The target is an anti-sigma factor antagonist from Bacteroidota.

Target sequence: MLVIDKNNPGYVVASFPQDKQRLNVVVSDEFKKQLYKLIDDGASVVIVDFTHVDFIDSSGFGAIVATFNHARNHQVTFKLCCIASSVMNLIKITKLDQVLQIYPSLDEAIQSIS

Starting minibinder: SKLSEEERIEFLKKQLLEVLKILGVESLEDYVEDIRRYKREYPEDLDDNMKLFFDYIEEEYEKQ

Modelled complex:
Amino acid sequence: MLVIDKNNPGYVVASFPQDKQRLNVVVSDEFKKQLYKLIDDGASVVIVDFTHVDFIDSSGFGAIVATFNHARNHQVTFKLCCIASSVMNLIKITKLDQVLQIYPSLDEAIQSIS
Amino acid sequence: SKLSEEERIEFLKKQLLEVLKILGVESLEDYVEDIRRYKREYPEDLDDNMKLFFDYIEEEYEKQ
Repeated sequence: MLVIDKNNPGYVVASFPQDKQRLNVVVSDEFKKQLYKLIDDGASVVIVDFTHVDFIDSSGFGAIVATFNHARNHQVTFKLCCIASSVMNLIKITKLDQVLQIYPSLDEAIQSIS
Repeated sequence: SKLSEEERIEFLKKQLLEVLKILGVESLEDYVEDIRRYKREYPEDLDDNMKLFFDYIEEEYEKQ
């Protein structure tokens, strides 16, 4: 369900190709599986571009948190960008904004790597 | 195979508790205050699993 761009020195970008993507129980296991594979395969930095995501539920939220924990345990830098304001509210309430590296754009996420 | 709803809430709890451990115990009071405000202001925006998790955190805070 994610498109993986590995053509970047020092980082990988995962993005959602479908517009108005919902990150819910139907897709959260595949989302997690794809990102875990990147982490397990030794990526240094993984950036997830949420441009097309307009909704998450508790399953999608759990998958994001699980991927963060997995990346941290493997010393992989995990960055998110382009998160819709409705999704940011849940991230802030759960204090994930204090542990997640979130950027308003892909360019800013990339610039942060140095 | 897909997890039951109870298994999904337990998975969510485990993941978020690991994050709270990173943040340290001192952040729990502010977290509970934010949870209480969100439940008052936007009760329709939380799915049942998030409600159960928030209730769990409030209960753990009250035990301190």

Every structure and outcome here comes from computational prediction, and none from a binding experiment.

Round 1 makes the edits L16M/I22L/D30E/Y38F, and the result is predicted to bind more tightly than the start. In the binder's first helix, M16 keeps the leucine's contacts with target F61 and V65 and adds L96, perhaps because methionine is longer and more flexible. L22 still meets target F68 and R72, F38 still meets target I93, and position 30 stays off the interface. Binder N49 loses its hydrogen bond to target S58. No single edit can take the credit, and all four become part of the template, the best design so far.

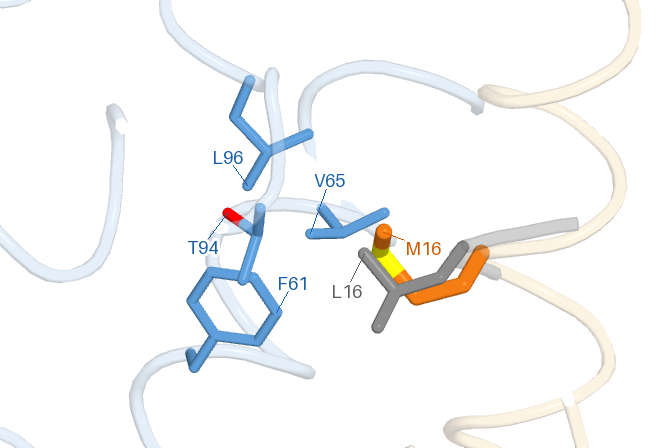
L16M near target F61, V65, T94 and L96, with the old side chain gray, the new one orange and target residues blue. These views use one predicted model apiece and draw its polar contacts as dashes; only those that persist from model to model count as bonds in the text.

Round 2 tries V25R/F54L, which is predicted to impair binding. Binder V25, in the second helix, had no stable contact, while F54, in the third, lay against target T94. The variant cannot be placed reliably, so the cause is unclear and the template stays.

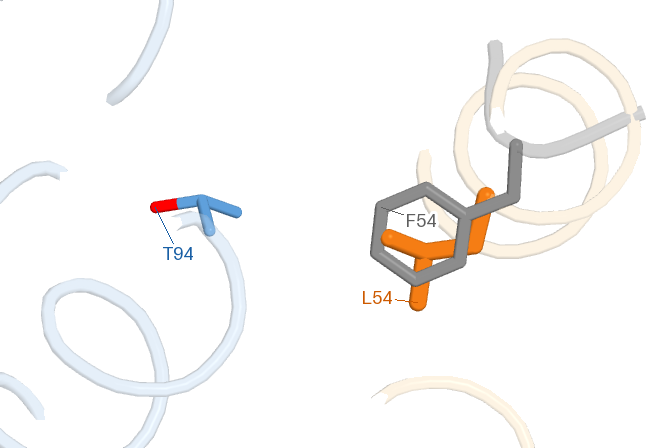
F54L beside target T94.

With S27K/I35G/F53L in round 3, predicted binding is essentially unchanged. None of these positions had a lasting contact. K27 now hydrogen-bonds to target Q98 and L53 grazes target F61, but binder L23 loses Q98, so gains and losses may cancel. The edits are not kept.

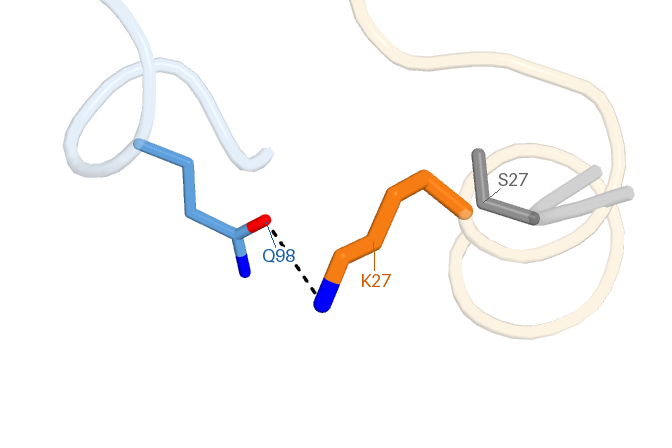
S27K beside target Q98.

Round 4, S27K/L28T, is expected to give a stronger binder. Neither second-helix position holds a contact before or after, so the effect is probably indirect. Binder M16 gains target T94, L20 gains target K95, and Y31 forms a hydrogen bond to the backbone of target I93. Both edits join the template.

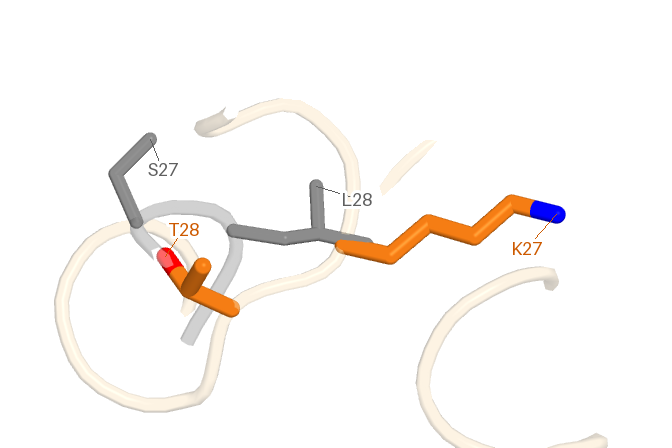
S27K/L28T with the old binder overlaid on the new pose and no target residue near enough to draw.

Round 5 brings Q15D/I35M/D47R, and the design is predicted to bind far more weakly. D15 preserves the glutamine's contacts, including hydrogen bonds to target N69, and M35 gains packing against target I93 and T94. In the binder's loop, however, D47 accepted hydrogen bonds from both the backbone and side chain of target S58, which arginine only brushes. That loss is a plausible cause, though binder F11 also loses target K32 and A66. The template stands.

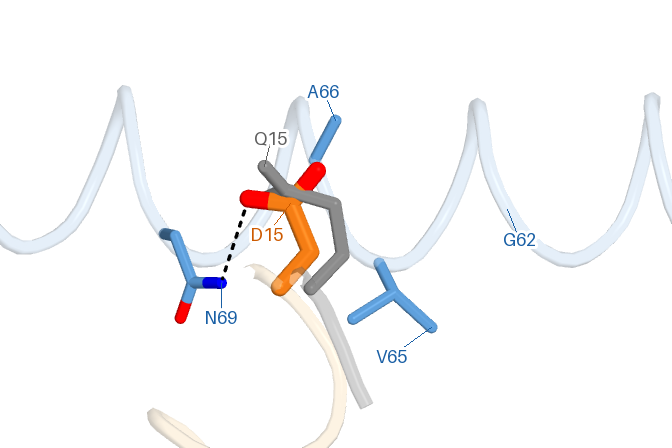
Q15D among target G62, V65, A66 and N69.

In round 6, M16K/I35V/Y42S is expected to be a much weaker binder, and no dependable pose emerges. M16 rested on target V65 and T94, whereas I35 and Y42 only skimmed target I93 and N89. Putting a charge on a largely hydrophobic surface is the likeliest problem, but the lysine is not tested alone. All three edits are dropped.

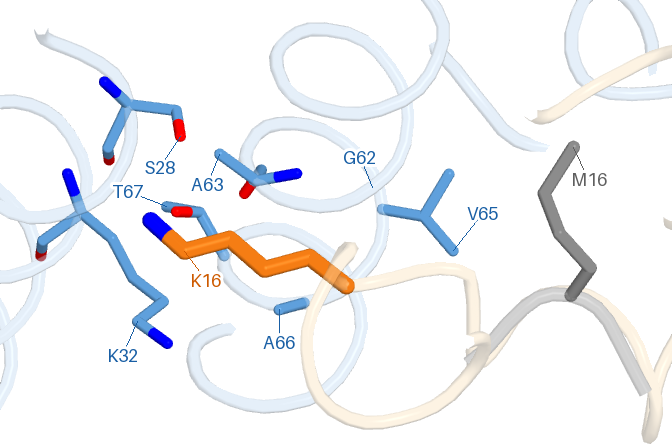
M16K overlaid on the earlier pose, near target S28, K32, G62, A63, V65, A66 and T67.

Round 7 is the single edit Q15I, predicted to bind much worse and discarded. The glutamine packed against target V65 and A66 while hydrogen-bonding to N69. The variant has no convincing placement, but a branched hydrocarbon side chain cannot form hydrogen bonds, which suggests that this site wants a polar group.

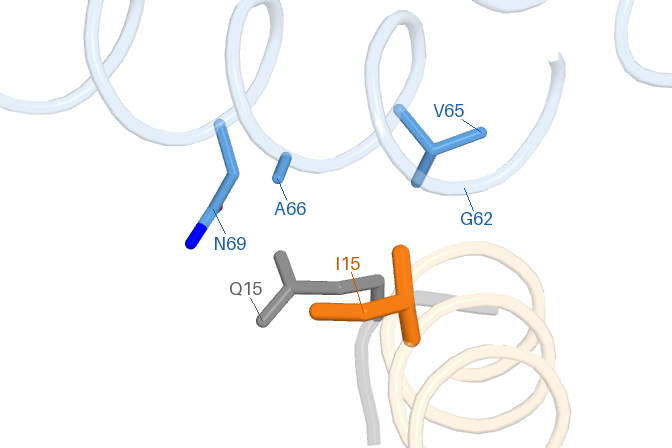
Q15I among target G62, V65, A66 and N69.

F11R, in round 8, is predicted to impair binding severely. The first-helix phenylalanine lay against target K32 and A66, and arginine holds neither. Further along, binder Q15 loses its backbone hydrogen bond to target N69, M16 loses target V65 and V19 loses target F68. The ring seems to seat the whole helix, and a positive charge may be unwelcome beside the target's lysine. The template keeps F11.

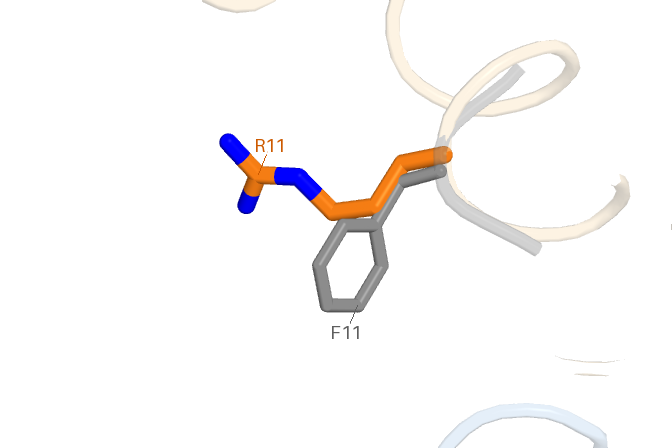
F11R with the old binder overlaid on the new pose and no target residue close enough to show.

Round 9 pairs Y31A/F53L, for a design predicted to bind better. Alanine gives up the tyrosine's hydrogen bond to the backbone of target I93, but touches target T94 as well as K95. L53 packs against target F61, where the phenylalanine had no stable contact, and binder D34 gains target I93. Smaller side chains may let the second and third helices settle closer, even as the first sheds some contacts. Both edits are carried forward.

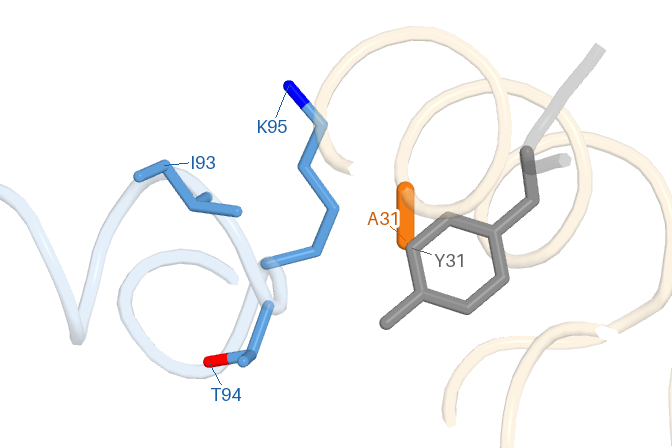
Y31A beside target I93, T94 and K95.

In round 10, I35G alone is predicted to improve binding and enters the template. The isoleucine hardly reached target I93, and glycine makes no contact. Binder M16 gains target F61 and L22 gains target V99, while A31 loses target T94 and K95. Glycine usually destabilizes a helix, so any benefit may come from leaving room for repacking.

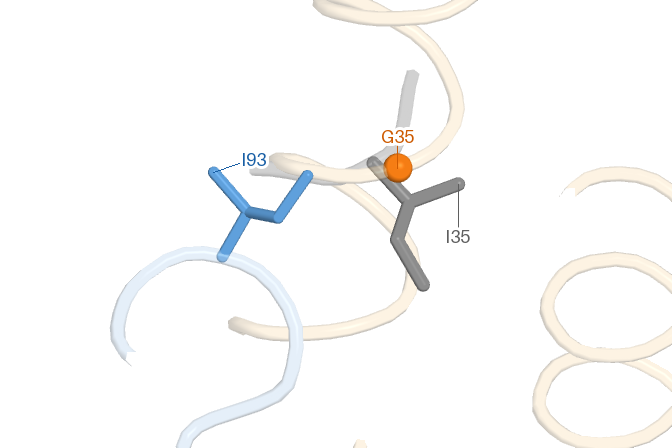
I35G beside target I93.

Round 11 tests E18R, which is predicted to bind far more weakly and is set aside. The first-helix glutamate leaned on target N69. The edit reverses its charge, but with no trustworthy pose the contacts cannot explain the drop.

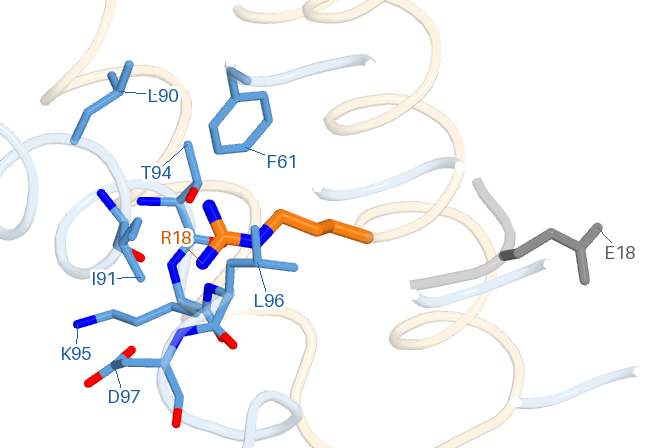
E18R overlaid on the earlier pose, with target F61, L90, I91, T94, K95, L96 and D97.

F54S, in round 12, is expected to make a much weaker binder. The phenylalanine covered target I93 and T94, and the variant finds no reliable position. A small polar serine probably leaves that patch uncovered and may loosen the binder's own core. The template is unchanged.

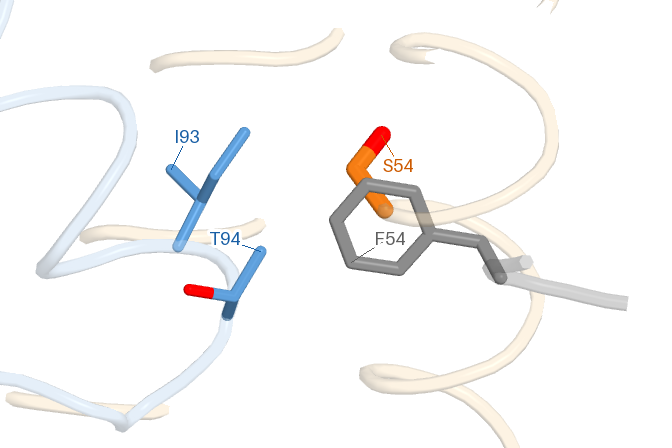
F54S beside target I93 and T94.

Round 13 combines E29K/F54L/E62K, and the design is predicted to bind more tightly. L54 keeps target I93 and loses T94, which binder I57 and A31 now touch. Neither new lysine contacts the target, and binder R8 loses a salt bridge to target D29. Leucine thus appears hydrophobic enough at 54 in this setting, unlike its showing alongside V25R, though the gain could come from the charge changes. All three edits enter the template.

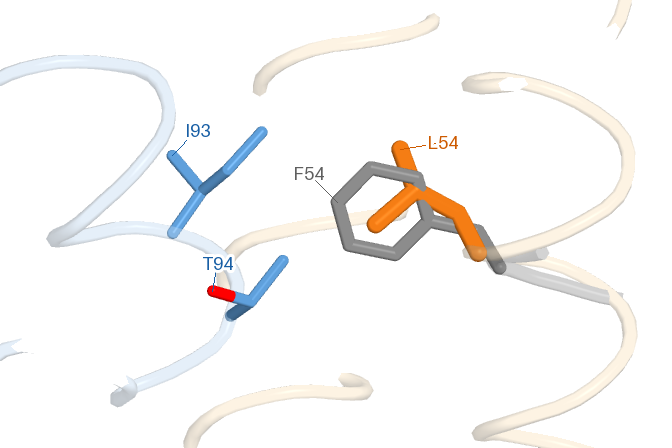
F54L next to target I93 and T94.

Round 14, M16F/E18R, leaves predicted binding about where it was. F16 adds target V65 and L96 to the methionine's F61 and T94, and R18 keeps target N69 while hydrogen-bonding to N73. The arginine that fared so poorly alone is tolerated here, perhaps thanks to the larger ring or the newer template. Neither edit is adopted.

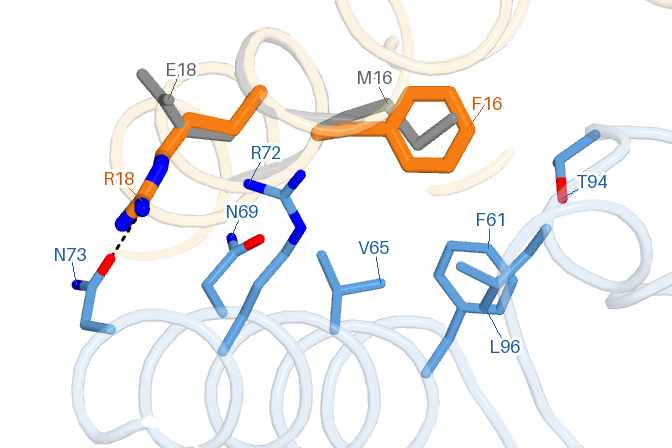
M16F/E18R with target F61, V65, N69, R72, N73, T94 and L96.

Round 15 introduces F11I/E18K/E30P, which is predicted to bind far worse and yields no credible pose. F11 sat on target K32 and A66, E18 on target N69, and E30 just reached target K95. Losing the ring or putting proline into the second helix could each do harm, and the lysine's share is unknown. The template stays.

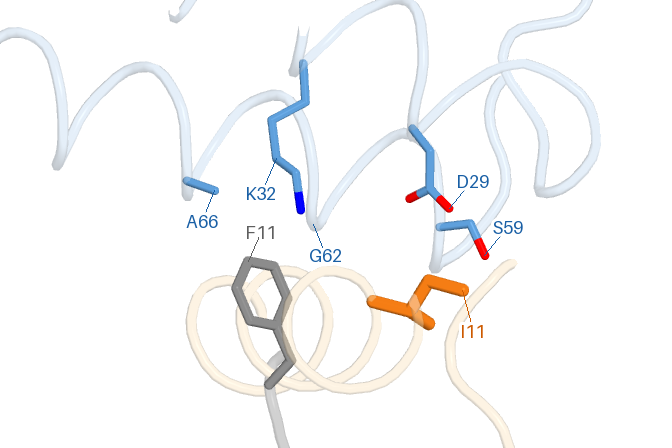
F11I overlaid on the earlier pose, near target D29, K32, S59, G62 and A66.

In round 16, M16F/L22I/D45F/N49F is predicted to impair binding greatly. F16 adds target L96, I22 keeps the leucine's partners, and F45 loses a faint contact with target L90. F49 packs against target D57, S58, F61 and L90, where asparagine only brushed S58. The contacts do not account for the result, although that ring might crowd the site around target S58. The edits are discarded.

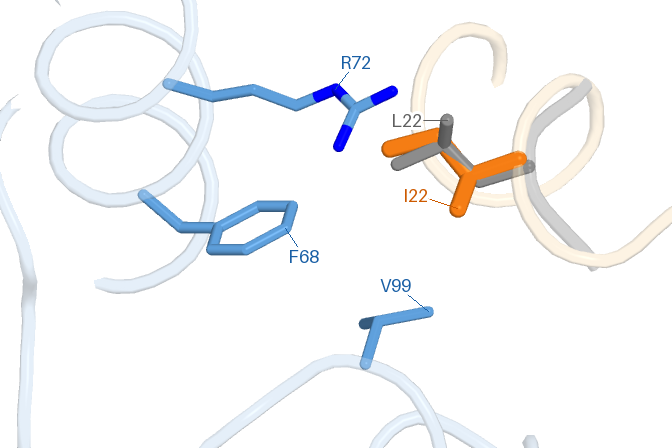
L22I among target F68, R72 and V99.

Round 17 makes D47F/L53I/L54R, expected to be a far weaker binder, with no dependable placement. Phenylalanine cannot replace the aspartate's hydrogen bonds to target S58, arginine puts a charge where L54 met target I93, and isoleucine reshapes the side chain that met target F61. The first two look most damaging, but none is isolated or kept.

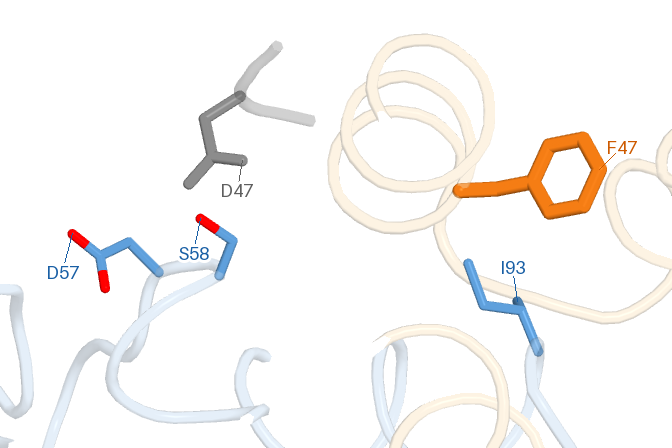
D47F overlaid on the earlier pose, near target D57, S58 and I93.

The best design overall is the round 13 template, which has a confidently modelled interface and is predicted to bind far better than the start.

Final sequence: SKLSEEERIEFLKKQMLEVLKLLGVEKTKEAVEDGRRFKREYPEDLDDNMKLLLDYIEEEYKKQ

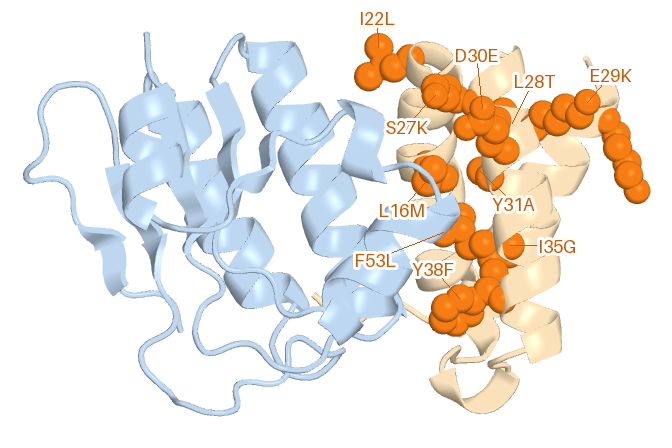
The final complex, with the target pale blue, the binder pale orange and side chains that differ from the start as orange spheres.

For this target, the predictions favor a hydrophobic face supported by a few polar contacts. On the binder's first helix, they favor phenylalanine at 11 against target K32 and A66, and glutamine at 15 bonding to target N69. Position 16 suits a large nonpolar side chain over target F61 and T94, while V19 and L22 cover target F68, L96 and V99. On the second helix, small residues do well at 31 and 35, with D34 forming a salt bridge to target K95 and F38 meeting target I93. Loop residue D47 holds target S58 despite the like charge of target D57 nearby. On the third helix, M50, L53, L54 and I57 supply nonpolar cover for target F61, I93 and T94.

The clearest things to avoid, each tested alone, are arginine at binder position 11, isoleucine at 15 and serine at 54. Arginine at 18 is risky and depends on context. Combined edits also argue against a charge at 16 or 54 and against replacing D47. Extra contacts alone do not ensure tighter predicted binding, and trimming a side chain can help.